Researcher: How does this starting antibody Fv sit on its target, a tetratricopeptide (TPR) repeat protein from Thermonema?

Target: MHDERIRKLEEMLQVSPDDPFLYYALAMEYYEAMPEKALQYLEHLQQNFPDYAPTYYPLAHLHWNMGQPARARAAFEQGIEICRRVGENKLLTELQTAFRSFLLEEE

Starting design: VH: EVQLVESGGGLVQPGGSLRLSCAASGFTFSYYSMHWVRQATGKGLEWVSGIIGTSTTLYPDSVKGRFTISRENAKNSLYLQMNSLRAGDTAVYYCARDRFYGSNFYFIMDVWGQGTTVTVSS VL: DIQMTQSPSTLSASVGDRVTITCRASQSISDELAWYQQKPGKAPKLLIYKASNLQSGVPSRFSGSGSGTEFTLTISSLQPDDFATYYCKQNYKAYTFGQGTKVEIK

Backbone model:
Amino acid sequence: MHDERIRKLEEMLQVSPDDPFLYYALAMEYYEAMPEKALQYLEHLQQNFPDYAPTYYPLAHLHWNMGQPARARAAFEQGIEICRRVGENKLLTELQTAFRSFLLEEE
Amino acid sequence: EVQLVESGGGLVQPGGSLRLSCAASGFTFSYYSMHWVRQATGKGLEWVSGIIGTSTTLYPDSVKGRFTISRENAKNSLYLQMNSLRAGDTAVYYCARDRFYGSNFYFIMDVWGQGTTVTVSS
Amino acid sequence: DIQMTQSPSTLSASVGDRVTITCRASQSISDELAWYQQKPGKAPKLLIYKASNLQSGVPSRFSGSGSGTEFTLTISSLQPDDFATYYCKQNYKAYTFGQGTKVEIK
Repeated sequence: MHDERIRKLEEMLQVSPDDPFLYYALAMEYYEAMPEKALQYLEHLQQNFPDYAPTYYPLAHLHWNMGQPARARAAFEQGIEICRRVGENKLLTELQTAFRSFLLEEE
Repeated sequence: EVQLVESGGGLVQPGGSLRLSCAASGFTFSYYSMHWVRQATGKGLEWVSGIIGTSTTLYPDSVKGRFTISRENAKNSLYLQMNSLRAGDTAVYYCARDRFYGSNFYFIMDVWGQGTTVTVSS
Repeated sequence: DIQMTQSPSTLSASVGDRVTITCRASQSISDELAWYQQKPGKAPKLLIYKASNLQSGVPSRFSGSGSGTEFTLTISSLQPDDFATYYCKQNYKAYTFGQGTKVEIK
């Protein structure tokens, strides 16, 4: 976790609160050290910027790692649907591969 | 297949202006932060501008007030408007893509163009 | 501004040699350090990020270490493809590159 970068990203967010990249970047900074905070930013993206396709891979994996498989499944399914709709074929392939692994583990 | 192609370089007199372009392909351009880095002949690399997300711009003191970075996501294009050019601005100018996928980072320039040459000479 | 100082500026080596390049930051940058390789007339290529992580597709003979102010790039057994100039870059506060280290044939 990089305190100086987080502070600068938070400053940028105050100036540009409608930029989904900044929420995503903050989520990634918190991802390993403070996963609950990362989840808050990713859920904000899911709710307010649902077509921001990068959200869904880390969102699904956080829910899965935190023992929330129903929410992880929903995030995978939503991410796949969004990627198809907006034409994000690379992210779609990555999500489908990860979702297949998720389903095998949850049997 | 990820590619960045710079253009717009040329010969310009001191005090002049020039606009560089970078055409991106093979990835979803709007998801990436982008940068310009320059290199004078026989010298090292120098970062000269970045655009973080959609609209947040960064500059070192050496170019602040003279250079303006911008992007057009609909055209997959990055721009550098250079004003009040000096002999010290002579360099090859590269555009570079910031890596941001995964859990690790977003300030790592993982893909670079081949560069466009700017010569400032009287 | 964070200054990055590389040593040596030039290094002569033979194929098979172990090569070590050092990068020093003027203040602590944690692990926010990347290494790039550049060959004449070509754009730089990312080798190492976050001090020690190998970029995909980079041969395992390359490794990075360090944190804070002192960083090292190591090539365990130099190959003909490795004769190039190497740059460190900090991304802790804006971006600053080192002045470069040219690795030449002995």

Modeller: Every structure and effect on binding here is computed, not measured, and numbering runs sequentially along each chain. In CDR-H1, heavy Thr28 hydrogen-bonds to target Glu88, while heavy Tyr31 lies against target Tyr52, Ala53, Pro54 and Glu88. CDR-H2 covers target Met12 and Phe21 and hydrogen-bonds to Asp19. CDR-H3 meets target Arg5, Phe21, Tyr24, Pro54 and Leu91, and the light chain reaches target His2 and Arg5. This design is the first template, the running best against which each variant is compared.

Researcher: What does heavy Tyr106→Ala do? The tyrosine rests on target Arg5.

Modeller: It is predicted to be beneficial and joins the template. Alanine makes no lasting contact here, while heavy Tyr101 gains one with target Tyr24. Removing the ring may give CDR-H3 room to settle.

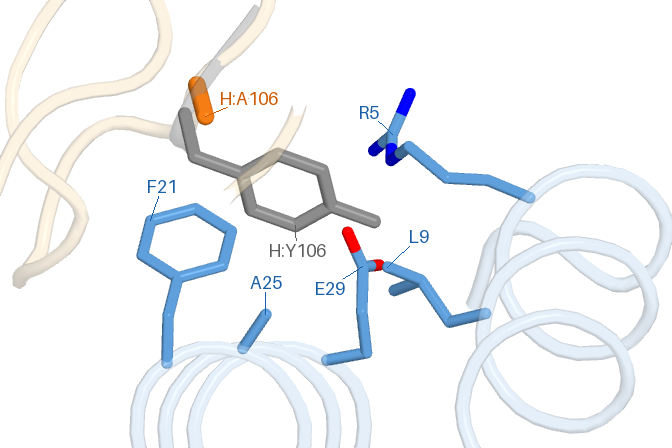
Heavy Tyr106→Ala, with the old side chain gray, the new one orange, and target residues including Arg5 and Glu29 blue. These views use one predicted model apiece and draw its polar contacts as dashes; only those that persist from model to model count as bonds in the text.

Researcher: How about heavy Tyr31→Lys with light Glu32→Lys? The tyrosine touches target Tyr52, Pro54 and Glu88; the glutamate hydrogen-bonds to target His2 and salt-bridges to Arg5.

Modeller: The pair is predicted to be strongly deleterious, and the binder can no longer be placed reliably. Lost ring packing and a positive charge facing target Arg5 could both contribute, but this variant cannot separate them.

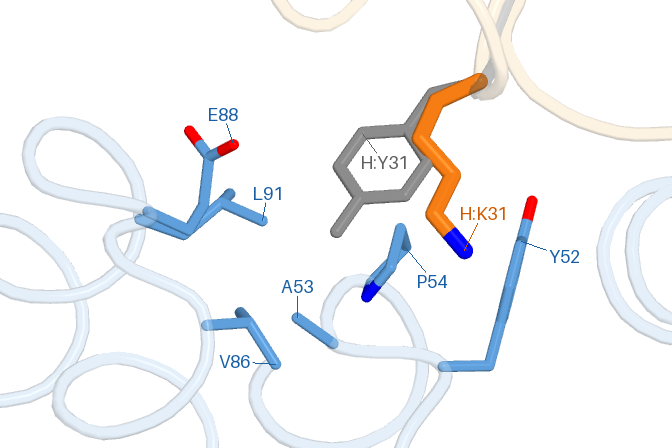
Heavy Tyr31→Lys, overlaid on the template's pose, near target Tyr52, Pro54 and Glu88.

Researcher: And heavy Ser55→Lys with heavy Gly102→Glu? The serine grazes target Ser16 and Asp19, the glycine target Tyr24 and Met28.

Modeller: Together they are predicted to be beneficial, and both are kept. Heavy Lys55 lies along target Ser16 and salt-bridges to Asp18, heavy Glu102 only brushes target Met28, and heavy Thr28 adds packing against target Glu88. The new charge pair is a plausible reason, though neither edit is tested alone.

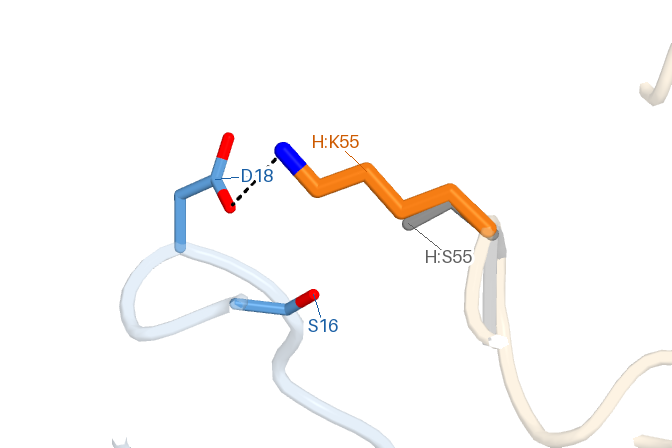
Heavy Ser55→Lys beside target Ser16 and Asp18.

Researcher: Heavy Ser33 in CDR-H1 hardly reaches target Phe21. What comes of Ser33→Asn?

Modeller: A beneficial effect is predicted, so the template takes it. Asparagine packs against target Phe21, probably because its extra length spans a small gap. Heavy Thr28 gives up its added packing on target Glu88.

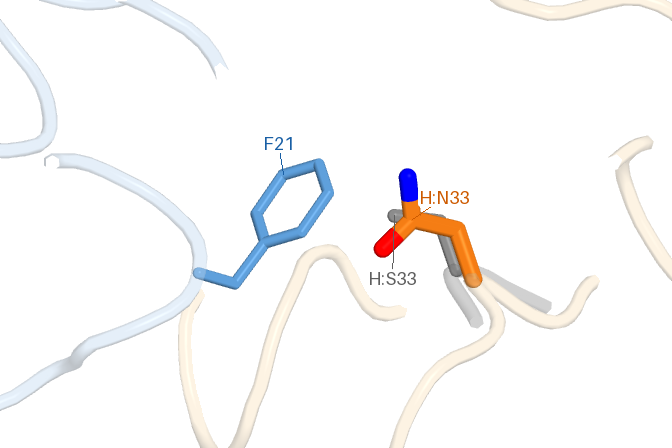
Heavy Ser33→Asn next to target Phe21.

Researcher: What about light Lys50→Gly in CDR-L2, where the lysine has no persistent target contact?

Modeller: This edit is predicted to be beneficial and is carried forward. Glycine has no such contact either, so the contacts do not explain the gain.

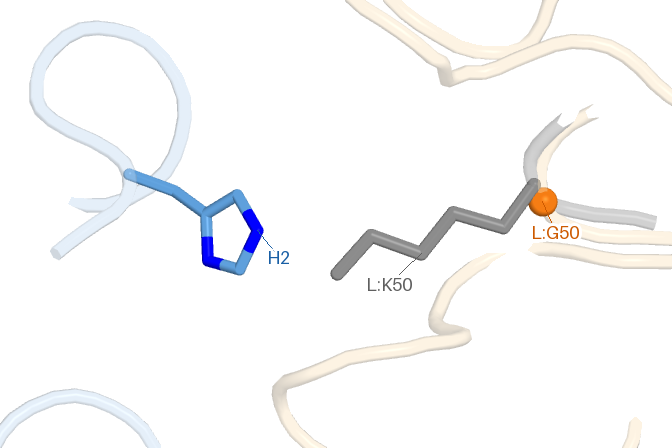
Light Lys50→Gly with target His2.

Researcher: In CDR-H3, heavy Ser103 has a backbone hydrogen bond with target Arg5, and both touches and hydrogen-bonds to target Glu29. How does Ser103→Leu fare?

Modeller: It is predicted to be deleterious, so serine stays. Leucine trades those contacts for packing against the target's own Tyr31. New contacts elsewhere apparently fail to make up for the lost polar links.

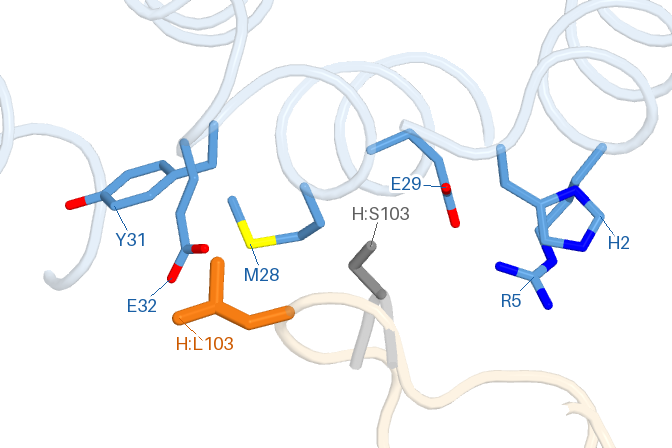
Heavy Ser103→Leu among target Arg5, Glu29 and Tyr31.

Researcher: Heavy Tyr101 now lies across target Phe21, Ala25, Met28 and Glu29, hydrogen-bonding to that glutamate. What happens with Tyr101→Phe?

Modeller: The prediction is strongly deleterious. The ring keeps those neighbours and adds target Arg5, but its hydrogen bond disappears, and heavy Ser103 loses hold of target Arg5 and Glu29. The hydroxyl seems to organize a small polar network, so tyrosine remains.

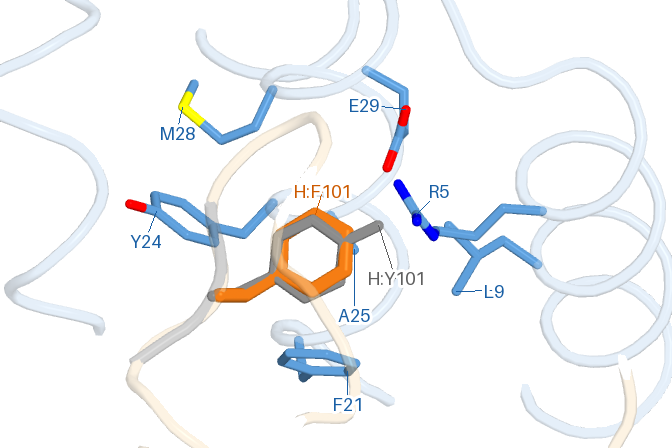
Heavy Tyr101→Phe with target Phe21, Ala25, Met28 and Glu29.

Researcher: And light Glu32→His, at the CDR-L1 salt bridge to target Arg5?

Modeller: That is predicted to be deleterious and is dropped. Histidine only skims target His2 and Arg5, and heavy Ala106 loses the contact it has by now made with that arginine. A mostly uncharged ring is probably a poor substitute for a carboxylate.

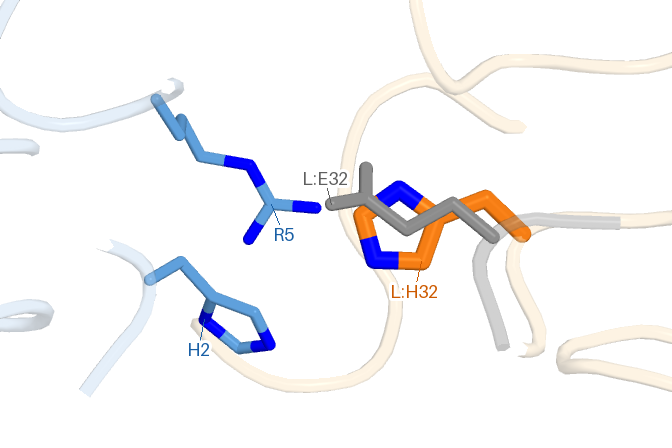
Light Glu32→His near target His2 and Arg5.

Researcher: Heavy Gly53 in CDR-H2 makes faint contact with target Asp19 and Phe21. What does Gly53→Leu give?

Modeller: A variant predicted to be strongly deleterious, with no dependable binding arrangement. Leucine may crowd the interface or disturb a loop shape that needs glycine.

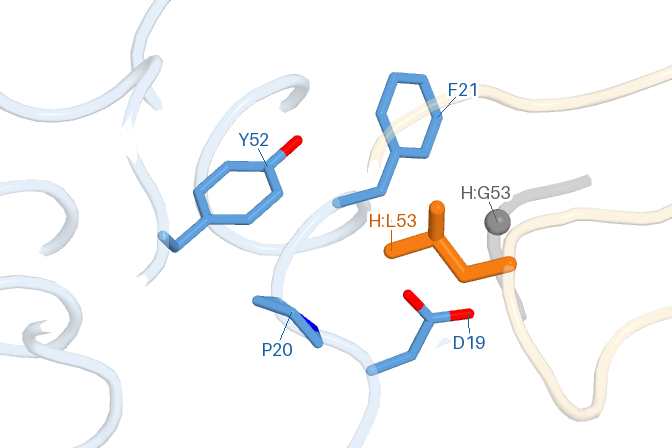
Heavy Gly53→Leu with target Asp19, Pro20, Phe21 and Tyr52.

Researcher: What of heavy Gly53→Val, beside the same target Asp19 and Phe21?

Modeller: Valine is also predicted to be strongly deleterious, again leaving the placement uncertain. Shortening the branched side chain evidently does not solve the problem, and glycine stays.

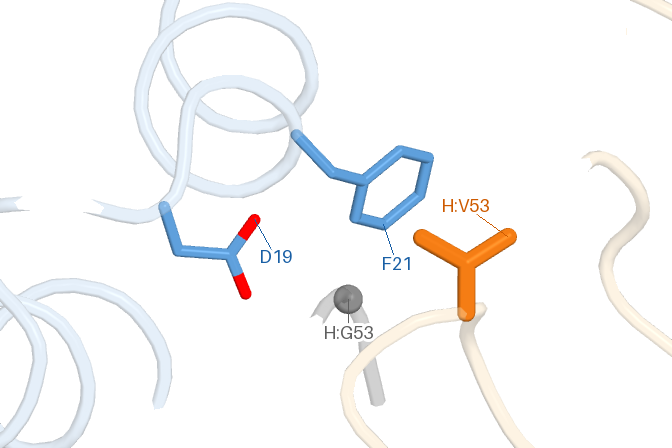
Heavy Gly53→Val beside target Asp19 and Phe21.

Researcher: Heavy Asn104 in CDR-H3 just brushes target His2. How does Asn104→Ala compare?

Modeller: It is predicted to be neutral, and the template keeps asparagine. Alanine makes similarly marginal contact, suggesting that the amide contributes little.

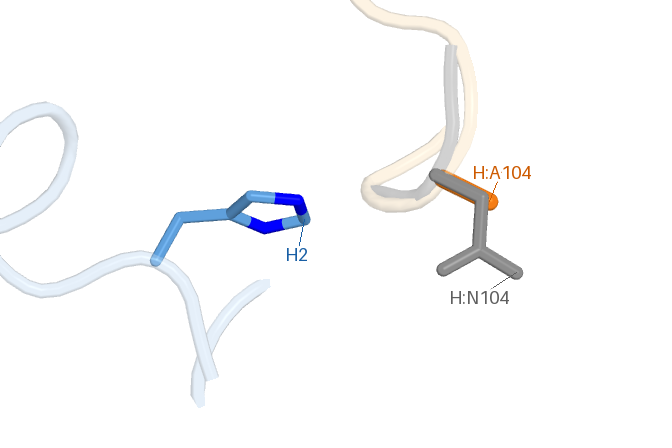
Heavy Asn104→Ala near target His2.

Researcher: And heavy Tyr31→Pro? The ring currently meets target Tyr52, Pro54, Glu88 and Leu91.

Modeller: Proline is predicted to be strongly deleterious and is not adopted. It retains only target Pro54, while target Tyr24 switches partners from heavy Phe100 to heavy Tyr101. Proline probably covers too little of this patch and may also bend the loop.

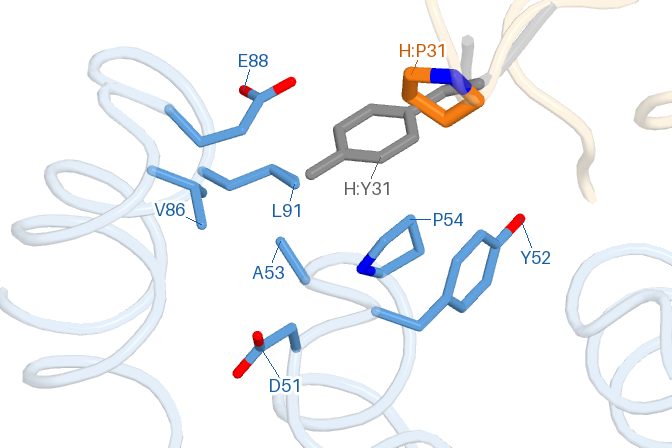
Heavy Tyr31→Pro with target Tyr52, Pro54, Glu88 and Leu91.

Researcher: Suppose heavy Tyr31→Ala comes with heavy Lys55→Asp. The tyrosine covers that same patch, and the lysine contacts target Ser16 and Asp18.

Modeller: This combination is predicted to be strongly deleterious, and no trustworthy pose emerges. Alanine removes the ring, and aspartate could repel target Asp18, but their shares of the loss are unknown.

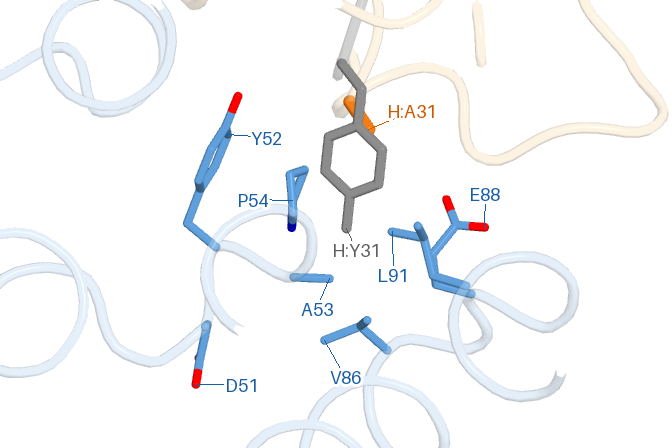
Heavy Tyr31→Ala among target Tyr52, Pro54, Glu88 and Leu91.

Researcher: What about heavy Tyr101→Met, replacing the ring that spans target Phe21, Ala25 and Met28 and hydrogen-bonds to Glu29?

Modeller: A deleterious effect is predicted, so the template stands. Methionine touches target Ala25, Met28 and Glu29 and gains a backbone hydrogen bond with Tyr24, but loses Phe21 and the bond to Glu29. Heavy Ser103 loses its hydrogen bonds too. As with phenylalanine, the missing hydroxyl is a likely cause; new contacts, including heavy Leu58 on target Met12, may soften the loss.

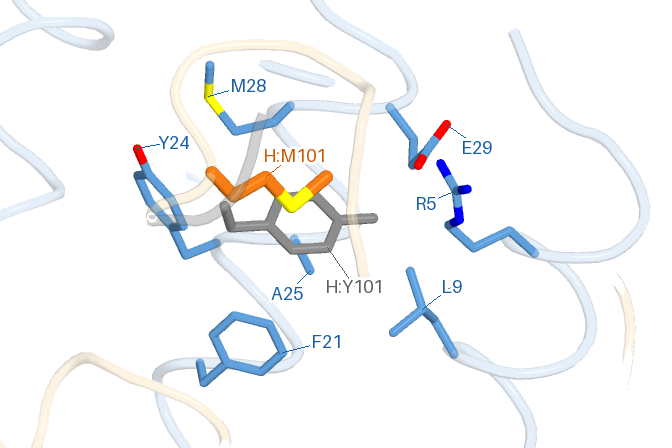
Heavy Tyr101→Met with target Tyr24, Ala25, Met28 and Glu29.

Researcher: Heavy Ala106 sits against target Arg5. What does restoring the starting residue, Ala106→Tyr, do?

Modeller: The reversal is predicted to be strongly deleterious, so alanine stays. Tyrosine still touches target Arg5, but heavy Ser103 loses its hydrogen bonds and heavy Tyr101 its packing on target Glu29. The bulk probably displaces the neighbouring stretch of loop.

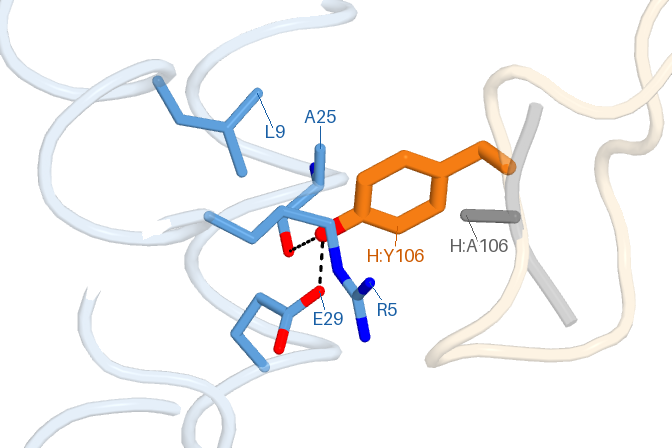
Heavy Ala106→Tyr near target Arg5, Leu9, Ala25 and Glu29.

Researcher: And heavy Gly53→Lys, where glycine lightly touches target Asp19 and Phe21?

Modeller: It is predicted to be strongly deleterious, with no reliable docking despite the nearby target aspartate. Since leucine and valine behave alike, limited space or backbone geometry is a likelier cause than charge.

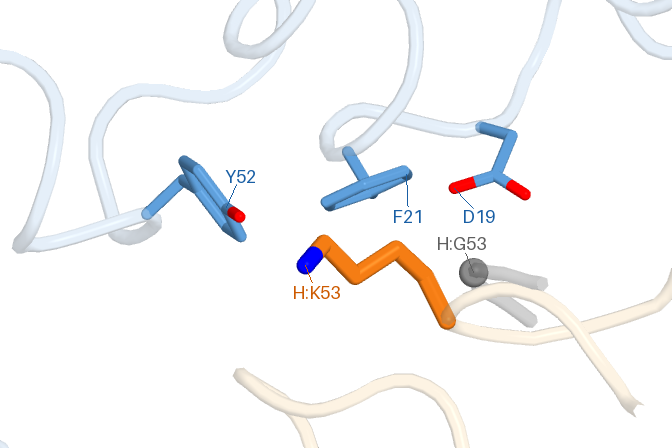
Heavy Gly53→Lys, overlaid on the template's pose, with target Asp19, Phe21 and Tyr52.

Researcher: Which design comes out best overall?

Modeller: The template carrying heavy Ser33→Asn, Ser55→Lys, Gly102→Glu and Tyr106→Ala, plus light Lys50→Gly. Together these edits are predicted to be strongly beneficial relative to the start, and the interface is modelled with confidence.

Final design: VH: EVQLVESGGGLVQPGGSLRLSCAASGFTFSYYNMHWVRQATGKGLEWVSGIIGTKTTLYPDSVKGRFTISRENAKNSLYLQMNSLRAGDTAVYYCARDRFYESNFAFIMDVWGQGTTVTVSS VL: DIQMTQSPSTLSASVGDRVTITCRASQSISDELAWYQQKPGKAPKLLIYGASNLQSGVPSRFSGSGSGTEFTLTISSLQPDDFATYYCKQNYKAYTFGQGTKVEIK

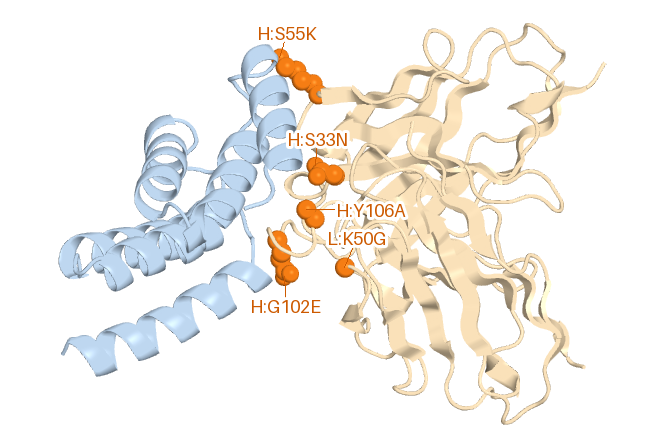
The whole final complex, with the target pale blue, the binder pale orange, and side chains that differ from the start as orange spheres.

Researcher: So what does this target want from a binder?

Modeller: The predictions favor two tyrosines. Heavy Tyr31 spreads a broad ring over target Tyr52, Pro54, Glu88 and Leu91. Heavy Tyr101 covers the helix face at target Phe21, Ala25 and Met28 while offering its hydroxyl to Glu29.

Around them, the models favor matched polar partners: a small hydrogen-bonding serine at heavy 103, an acid at light 32 for target Arg5, and probably a positive charge at heavy 55 for target Asp18, though that rests on paired edits. Asparagine suits heavy 33 beside target Phe21, and glycine is preferred to lysine at light 50 for unclear reasons.

They also favor keeping heavy 106 small and heavy 53 as glycine, whereas heavy 104 tolerates alanine. They argue against adding bulk at heavy 53 or 106, removing the ring at heavy 31, or exchanging the hydrogen bonds around target Arg5 and Glu29 for hydrophobic contact alone.